# Reading an antibody interface on a bacterial carrier domain

The target was a bacterial carrier domain-containing protein.

Target sequence: MTPEQQTEKAPFDTDAVVDEITRFVAKQTRTSPEADQDLFATGVANSMFAMQLVVFLEQAYSVTVAGPDLQLSNFRTVKSMAALVGRLQADAAADSDV

Starting antibody Fv, with heavy chain (HC) and light chain (LC) each numbered sequentially: VH: EVQLVQSGAEVKKPGASVKVSCKASGYTFTSYFMHWVRQAPGQGLEWIGGIILFLGSPLYRRKFQGRVTMTADTSTSTVYMELSSLRSEDTAVYYCARSYHPLGAALDYWGQGTLVTVSS VL: DVQVTQSPSSLSASVGDRVTITCRSSQSLLYSNGKNFLSWYLHKPGKAPQLLIYEASTRASGVPDRFSGSGSGTDFTLTISSLQPEDFATYYCQQGRYIPFTFGQGTKVEIK

The predicted pose of the binder on its target:
Amino acid sequence: MTPEQQTEKAPFDTDAVVDEITRFVAKQTRTSPEADQDLFATGVANSMFAMQLVVFLEQAYSVTVAGPDLQLSNFRTVKSMAALVGRLQADAAADSDV
Amino acid sequence: EVQLVQSGAEVKKPGASVKVSCKASGYTFTSYFMHWVRQAPGQGLEWIGGIILFLGSPLYRRKFQGRVTMTADTSTSTVYMELSSLRSEDTAVYYCARSYHPLGAALDYWGQGTLVTVSS
Amino acid sequence: DVQVTQSPSSLSASVGDRVTITCRSSQSLLYSNGKNFLSWYLHKPGKAPQLLIYEASTRASGVPDRFSGSGSGTDFTLTISSLQPEDFATYYCQQGRYIPFTFGQGTKVEIK
């Protein structure tokens, strides 16, 4: 295996993911969300934006958000979405090893 | 076994409303998306909208915005689509269909269809 | 809205023929995970549509292996390797990458 084909698993950088999701939400909603702000209770997010959040997370982090992961608790805050991404990336790595 | 069972055919006059039901069984209702698709006589398939079940919130194609209401009752695993201000061009077979992924919209199971006829 | 356009609009074929239907999207359907959000359906009068192919090339459960899908980005193909009597129907492609989700105009496959 050549060095260019060899990839190492990078550690999950929660702070970087929180920052990136925050920038996406801020840009799309023209707001300045806190990482622990409830996006749906405060009216920042709606149904169309929830679909855009799923698209963003899947594109940015190469994960699939479907089935049981489609829960409001996973999307309520930027922190929750960052935690979801971390779990989904870990799950995808485990499935690939089998 | 996954099943989507829709309410029966409807005949309506222009200006009326219709409400079609779709009862789901055989799977975890809230883990999937439910969509409504119609086919008018001699026409292709047209996506109307869908409901994001974990939010209880609908998403509508713009051309139907203001005339369509999609709701869900998780206690009975039933979704509803109500279309108001009916016109003759709303005559169609209306289908509910589910998808697993919030995008991709791979509609793997469909209801049997509900014919809605709008005539004067 | 993203348009998907099928070709041909209709065709006549005999049992045993290889049938090819194309679908072109006005926008790329390639998603970040390397999958293309393009589905194919079979539809017969009086029946619900049936999912054949999703993610451009993945056969749905229970779909015979004579059905295959290919393509990426904007250009996609459904192939039926040996047409059977039950395959005379209208076929639809459908993009699921962008809201609103949209269907092709359909391709009617008729008995020759």

All structures and outcomes here were predicted by computer, and none was measured in an experiment.

## The binder's CDR loops

Step 1 replaced Y with D at LC position 31, in CDR-L1, and ranked lower than the start. It traded a broad aromatic ring for a short, negatively charged side chain. Neither design could be placed reliably on the target, so no contact explained the difference. The start remained the working design.

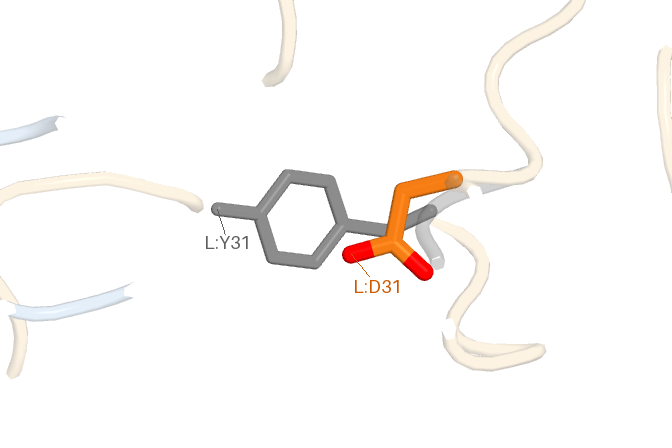
Y to D at LC position 31, with the old binder laid onto the new pose, the old side chain gray and the new one orange; target residues, blue in close-ups, were too distant to draw here. Dashes in these pictures mark polar contacts in a single prediction; the discussion ignores those that don't recur across predictions.

Step 2 combined three HC replacements: F to V at position 54 and P to Y at position 58, both in CDR-H2, and Y to H at position 100, in CDR-H3. The set was expected to hurt and was dropped. Two large aromatic side chains shrank and a rigid proline was lost, but the binding geometry remained too uncertain to suggest a cause.

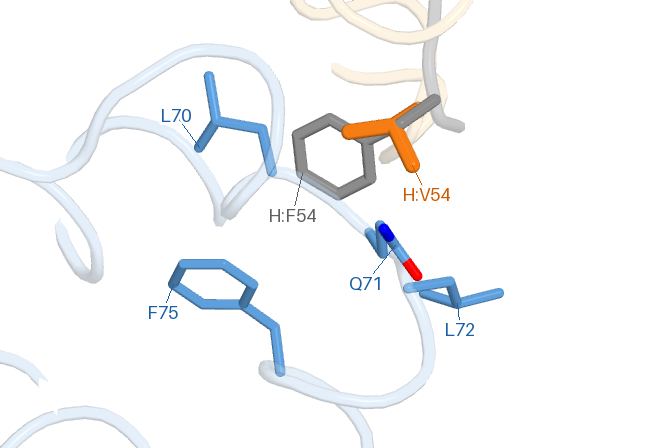
F to V at HC position 54, beside target L70, Q71, L72 and F75.

Step 3 changed the HC from S to Q at position 31 in CDR-H1, P to N at position 58 and Y to M at position 100. It also ranked lower, leaving the start in place. Like step 2, it removed HC P58 and Y100, and again there were no dependable contacts to interpret.

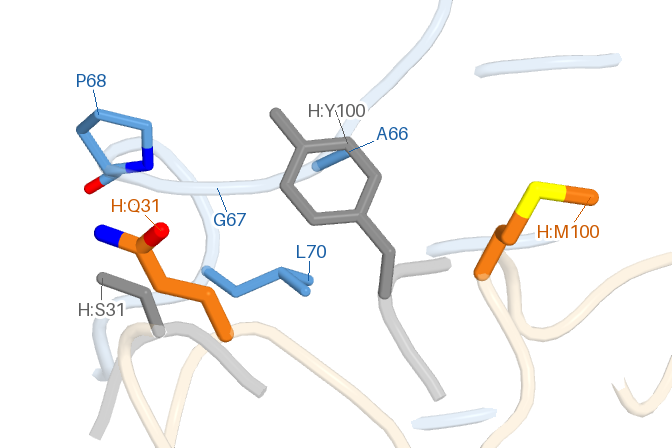
S to Q at HC position 31 and Y to M at HC position 100, near target A66, G67, P68 and L70.

## Along the target's helical stretch, S47 to Q59

Step 4 brought L to V at HC position 55 and L to M at HC position 59, in CDR-H2, with F to I at LC position 101, in CDR-L3. This variant ranked higher and became the working design.

The binder now had a well-defined position on the target. HC V55 rested against target F40 and HC M59 against target M48, while LC I101 made no consistent contact. All three replacements stayed hydrophobic, so a better fit of shapes was a plausible explanation, though no single one could be credited.

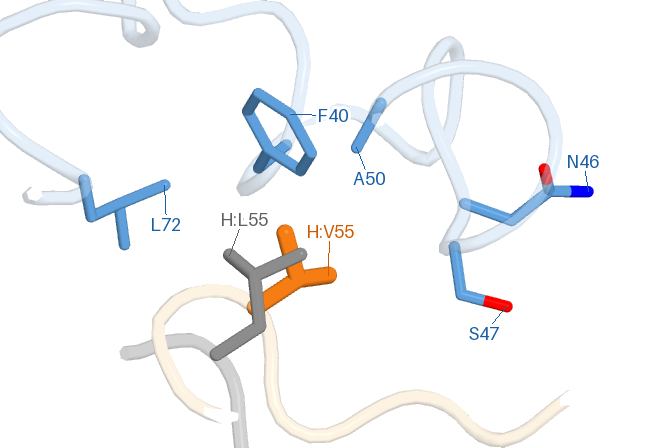
L to V at HC position 55, among target F40, N46, S47, A50 and L72.

Step 5 made T to D at HC position 30, in CDR-H1, along with R to E at LC position 97 and I to P at LC position 99, in CDR-L3. It ranked lower and was set aside. Beforehand, HC T30 had grazed target L70, LC R97 had brushed target Q59, and LC I99 had leaned on target M51. Afterward the binder's placement was uncertain. The added negative charge, the loss of a hydrophobic partner for M51 or proline's constraint on the backbone could each have contributed.

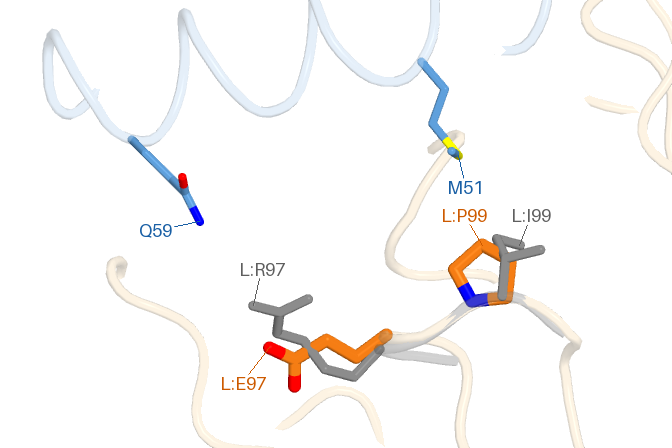
I to P at LC position 99 and R to E at LC position 97, overlaid on the earlier pose near target M51 and Q59.

In step 6, each HC loop received a replacement: F to V at position 33, S to T at position 57 and L to H at position 103. These were expected to hurt and were not kept. HC F33 had lain against target L70, HC S57 had touched target S47 and hydrogen-bonded to it through its own backbone, and HC L103 had covered target M51 and V55. The variant had no clear pose, perhaps because a smaller valine and a more polar histidine served those oily surfaces poorly.

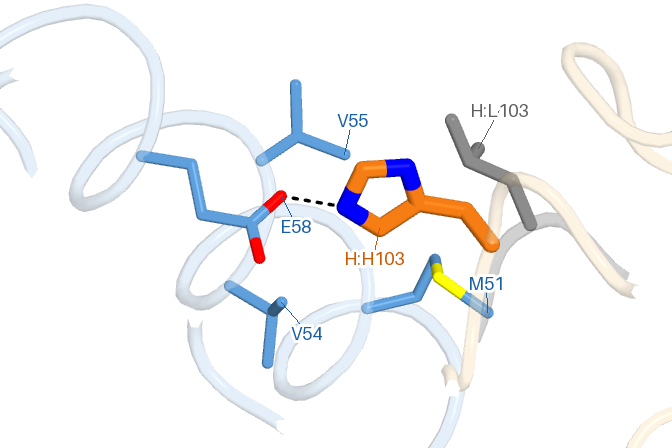
L to H at HC position 103, facing target M51, V54, V55 and E58.

Step 7 introduced M to L at HC position 59, P to L at HC position 102 in CDR-H3, and Y to F at LC position 31. It ranked far higher and took over as the working design.

The binder shifted on the target. Where HC M59 had met target M48, L59 met target M51. HC P102 had sat against target M51 and V54, whereas L102 only skimmed those two, V55 and E58. LC Y31 had touched and hydrogen-bonded to target E58, while F31, lacking the hydroxyl, settled against target S62.

Unchanged residues found new contacts too. HC I52 reached target V54, and HC S57 traded its packing against target S47 for a hydrogen bond to that residue's backbone. HC S31 now used its own backbone to bond with the backbone of target G67, and HC H101 lost a hydrogen bond to target E58. The gain may have reflected this whole rearrangement, and could not be assigned to one replacement.

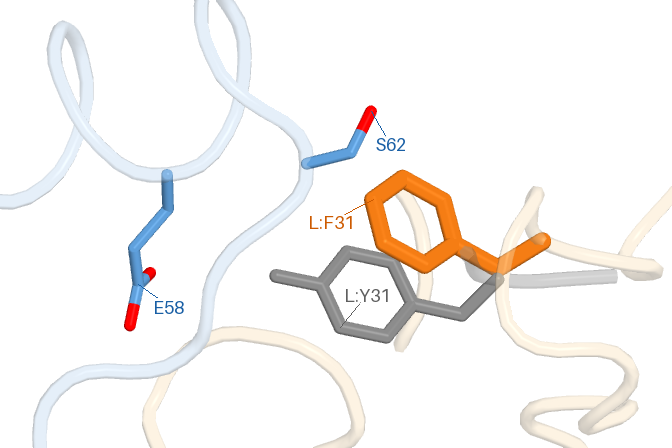
Y to F at LC position 31, near target E58 and S62, with the old binder laid onto the new pose.

Step 8 changed the HC from V to L at position 55, P to E at position 58 and Y to E at position 100. The result ranked far lower and was discarded. HC V55 and P58 had nestled against target S47 and M48 respectively, and HC Y100 had lain over target A66 and G67. No reliable pose remained. Burying a charge without a partner is costly, so the glutamates probably suited these uncharged surfaces badly.

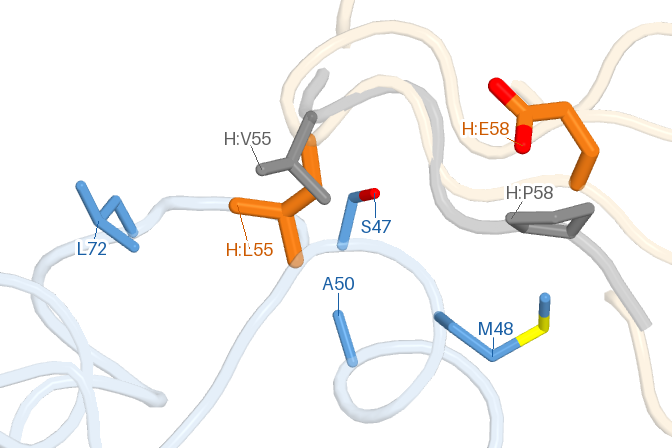
V to L at HC position 55 and P to E at HC position 58, with target S47, M48, A50 and L72.

Step 9 tried S to F at HC position 57, Y to L at HC position 100 and F to Y at LC position 31. This combination was expected to hurt badly, so the working design stood. HC S57 had hydrogen-bonded to the backbone of target S47, M48 and M51 while tucked against A50 and M51. A phenylalanine side chain cannot make those bonds and needs much more room, which may explain why the binder's position became unclear. The rings facing target A66, G67 and S62 had also changed, however.

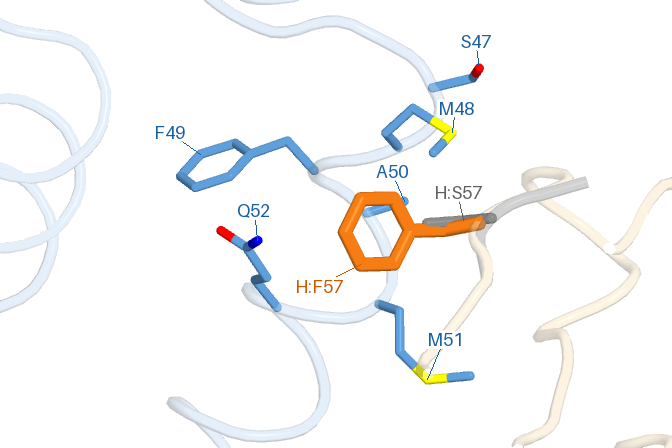
S to F at HC position 57, overlaid on the earlier pose beside target S47 through Q52.

## Around the target's loop, S62 to Q71

Step 10 combined V to L at HC position 55, Y to E at HC position 100 and F to Y at LC position 31. It ranked far below the working design and had no dependable pose. The old side chains had met target S47, the A66 and G67 pair, and S62, respectively. HC P58 was intact this time, so the two replacements shared with step 8 were natural suspects, although the added LC hydroxyl could also have mattered.

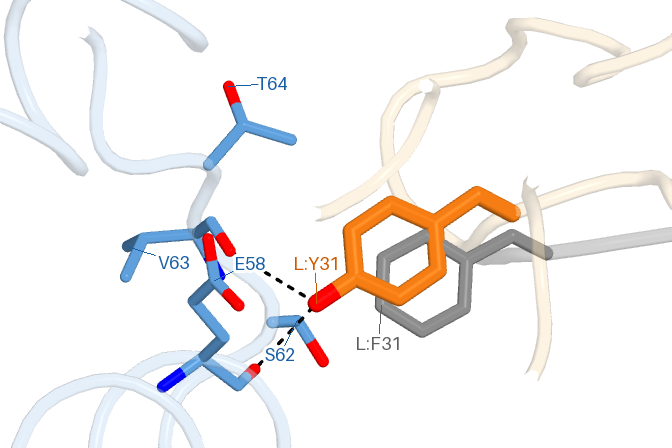
F to Y at LC position 31, alongside target E58, S62, V63 and T64.

Step 11 made F to Y at HC position 54, L to N at HC position 103 and F to Q at LC position 31. Together they were expected to hurt greatly, and none was retained. HC F54 had nested among target L70, Q71, L72 and F75, HC L103 had pressed against target E58 and T64, and LC F31 against target S62. Each replacement added polarity, and the binder no longer had a settled placement. Even these polar target residues may have been better served by nonpolar packing.

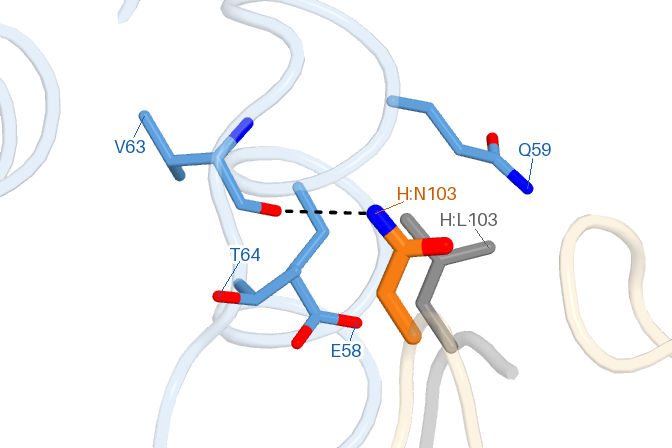
L to N at HC position 103, next to target E58, Q59, V63 and T64.

## CDR-L3

Step 12 was a single replacement, I to F at LC position 101, and it ranked about the same. Neither side chain touched the target consistently, which fitted the neutral result. The working design kept I101. This hinted that the HC replacements had mattered more in step 4, although the surrounding design had changed since then.

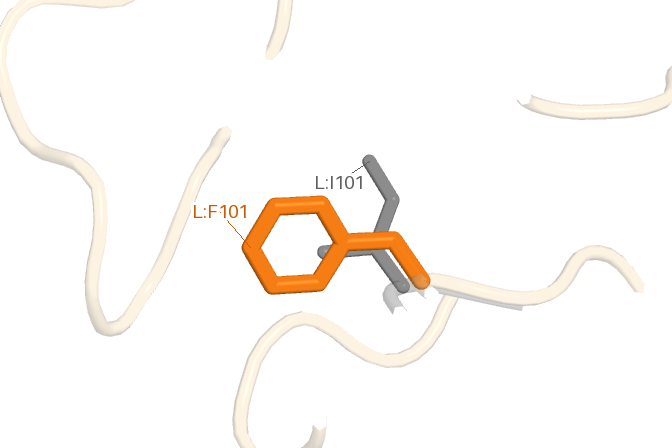
I to F at LC position 101, with no target residue near enough to draw.

## Where the heavy chain met target V65 to F75

Step 13 changed the HC from T to I at position 30, L to M at position 59 and Y to N at position 100. It ranked far lower and was not carried forward. HC I30 grazed target L70 as threonine had, and HC M59 kept leucine's contact with target M51. The clearest difference was at HC position 100, where a ring lying across target A66 and G67 gave way to a hydrogen bond with the G67 backbone. That bond may have been a poor substitute for broad packing, though the other replacements could not be cleared.

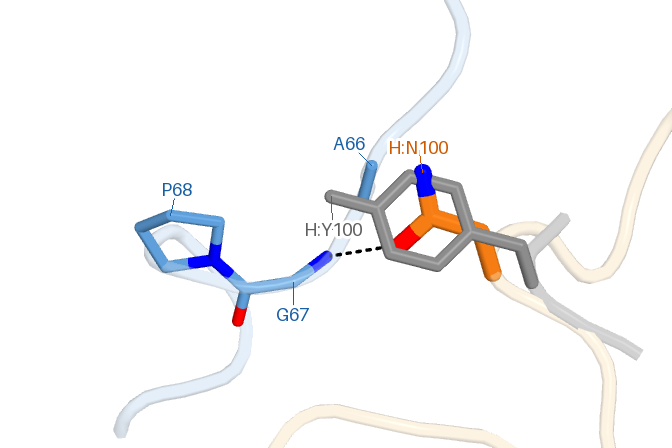
Y to N at HC position 100, beside target A66, G67 and P68.

Step 14 changed only F to Y at HC position 33, in CDR-H1. It was expected to help, and the variant became the working design. The ring kept its contacts with target M51 and L70, and the new hydroxyl formed a hydrogen bond to the backbone of target V65. Loops often leave backbone groups free for such pairing, and this bond probably outweighed the contact lost between HC H101 and target A66.

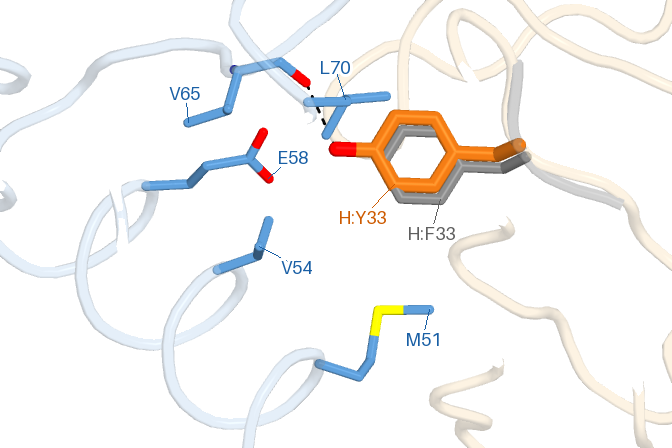
F to Y at HC position 33, among target M51, V54, E58, V65 and L70.

Step 15 made three HC replacements: S to N at position 31, F to Y at position 54 and L to D at position 103. The variant ranked far lower and was dropped. HC S31 had hugged target G67, bonding backbone to backbone, and HC F54 had occupied the patch around target L72 and F75. HC L103 had rested on target E58 and T64, with its backbone hydrogen-bonded to E58. With no trustworthy new pose, the cause was open, but repulsion between aspartate and E58 was plausible, as was a poorly accommodated hydroxyl at HC position 54.

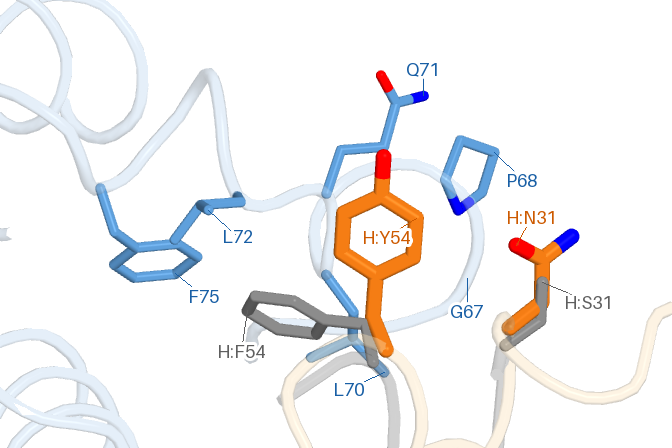
F to Y at HC position 54 and S to N at HC position 31, near target G67, P68, L70, Q71, L72 and F75.

## The whole interface

The best design was the one from step 14, which ranked far higher than the start and had a confidently predicted interface. It differed from the start in carrying HC Y33, V55 and L102, and LC F31 and I101.

Final sequence: VH: EVQLVQSGAEVKKPGASVKVSCKASGYTFTSYYMHWVRQAPGQGLEWIGGIILFVGSPLYRRKFQGRVTMTADTSTSTVYMELSSLRSEDTAVYYCARSYHLLGAALDYWGQGTLVTVSS VL: DVQVTQSPSSLSASVGDRVTITCRSSQSLLFSNGKNFLSWYLHKPGKAPQLLIYEASTRASGVPDRFSGSGSGTDFTLTISSLQPEDFATYYCQQGRYIPITFGQGTKVEIK

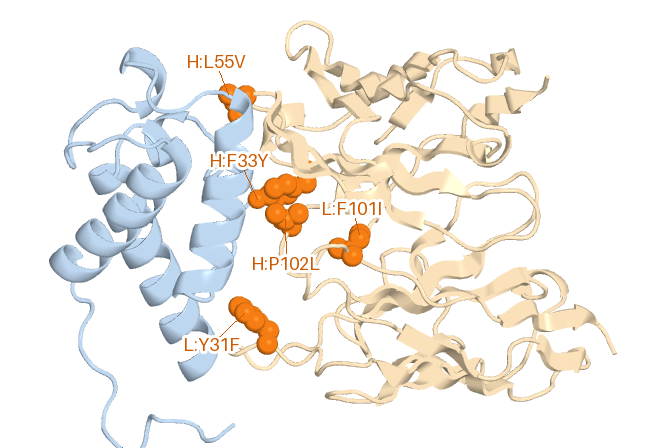
The final complex, with the target pale blue, the binder pale orange and side chains that differ from the start as orange spheres.

Along the target's helical stretch, the predictions favored hydrophobic CDR-H2 side chains around one small polar residue. HC I52 met target M51 and V54, and HC V55, P58 and L59 met target S47, M48 and M51 respectively, while HC S57 hydrogen-bonded to the helix backbone.

Around the target's loop, they favored rings and nonpolar packing: HC F54 against target L70, Q71, L72 and F75, HC Y100 over target A66 and G67, HC L103 on target E58 and T64, and LC F31 on target S62. Backbone hydrogen bonds completed the fit, from small HC S31 to target G67 and from HC Y33 to target V65. That tyrosine was the only gain isolated by a single replacement.

The predictions disfavored sets of replacements that removed tyrosine at HC position 100, enlarged HC S57, replaced HC F54 or P58, or put polar or charged side chains at HC position 103. Every variant that added an acidic residue also ranked lower. Most of these warnings came from combined changes, so they were less certain for any one position. Overall, the models favored a binder that kept its hydrophobic packing and placed polar groups where they could reach the target's backbone.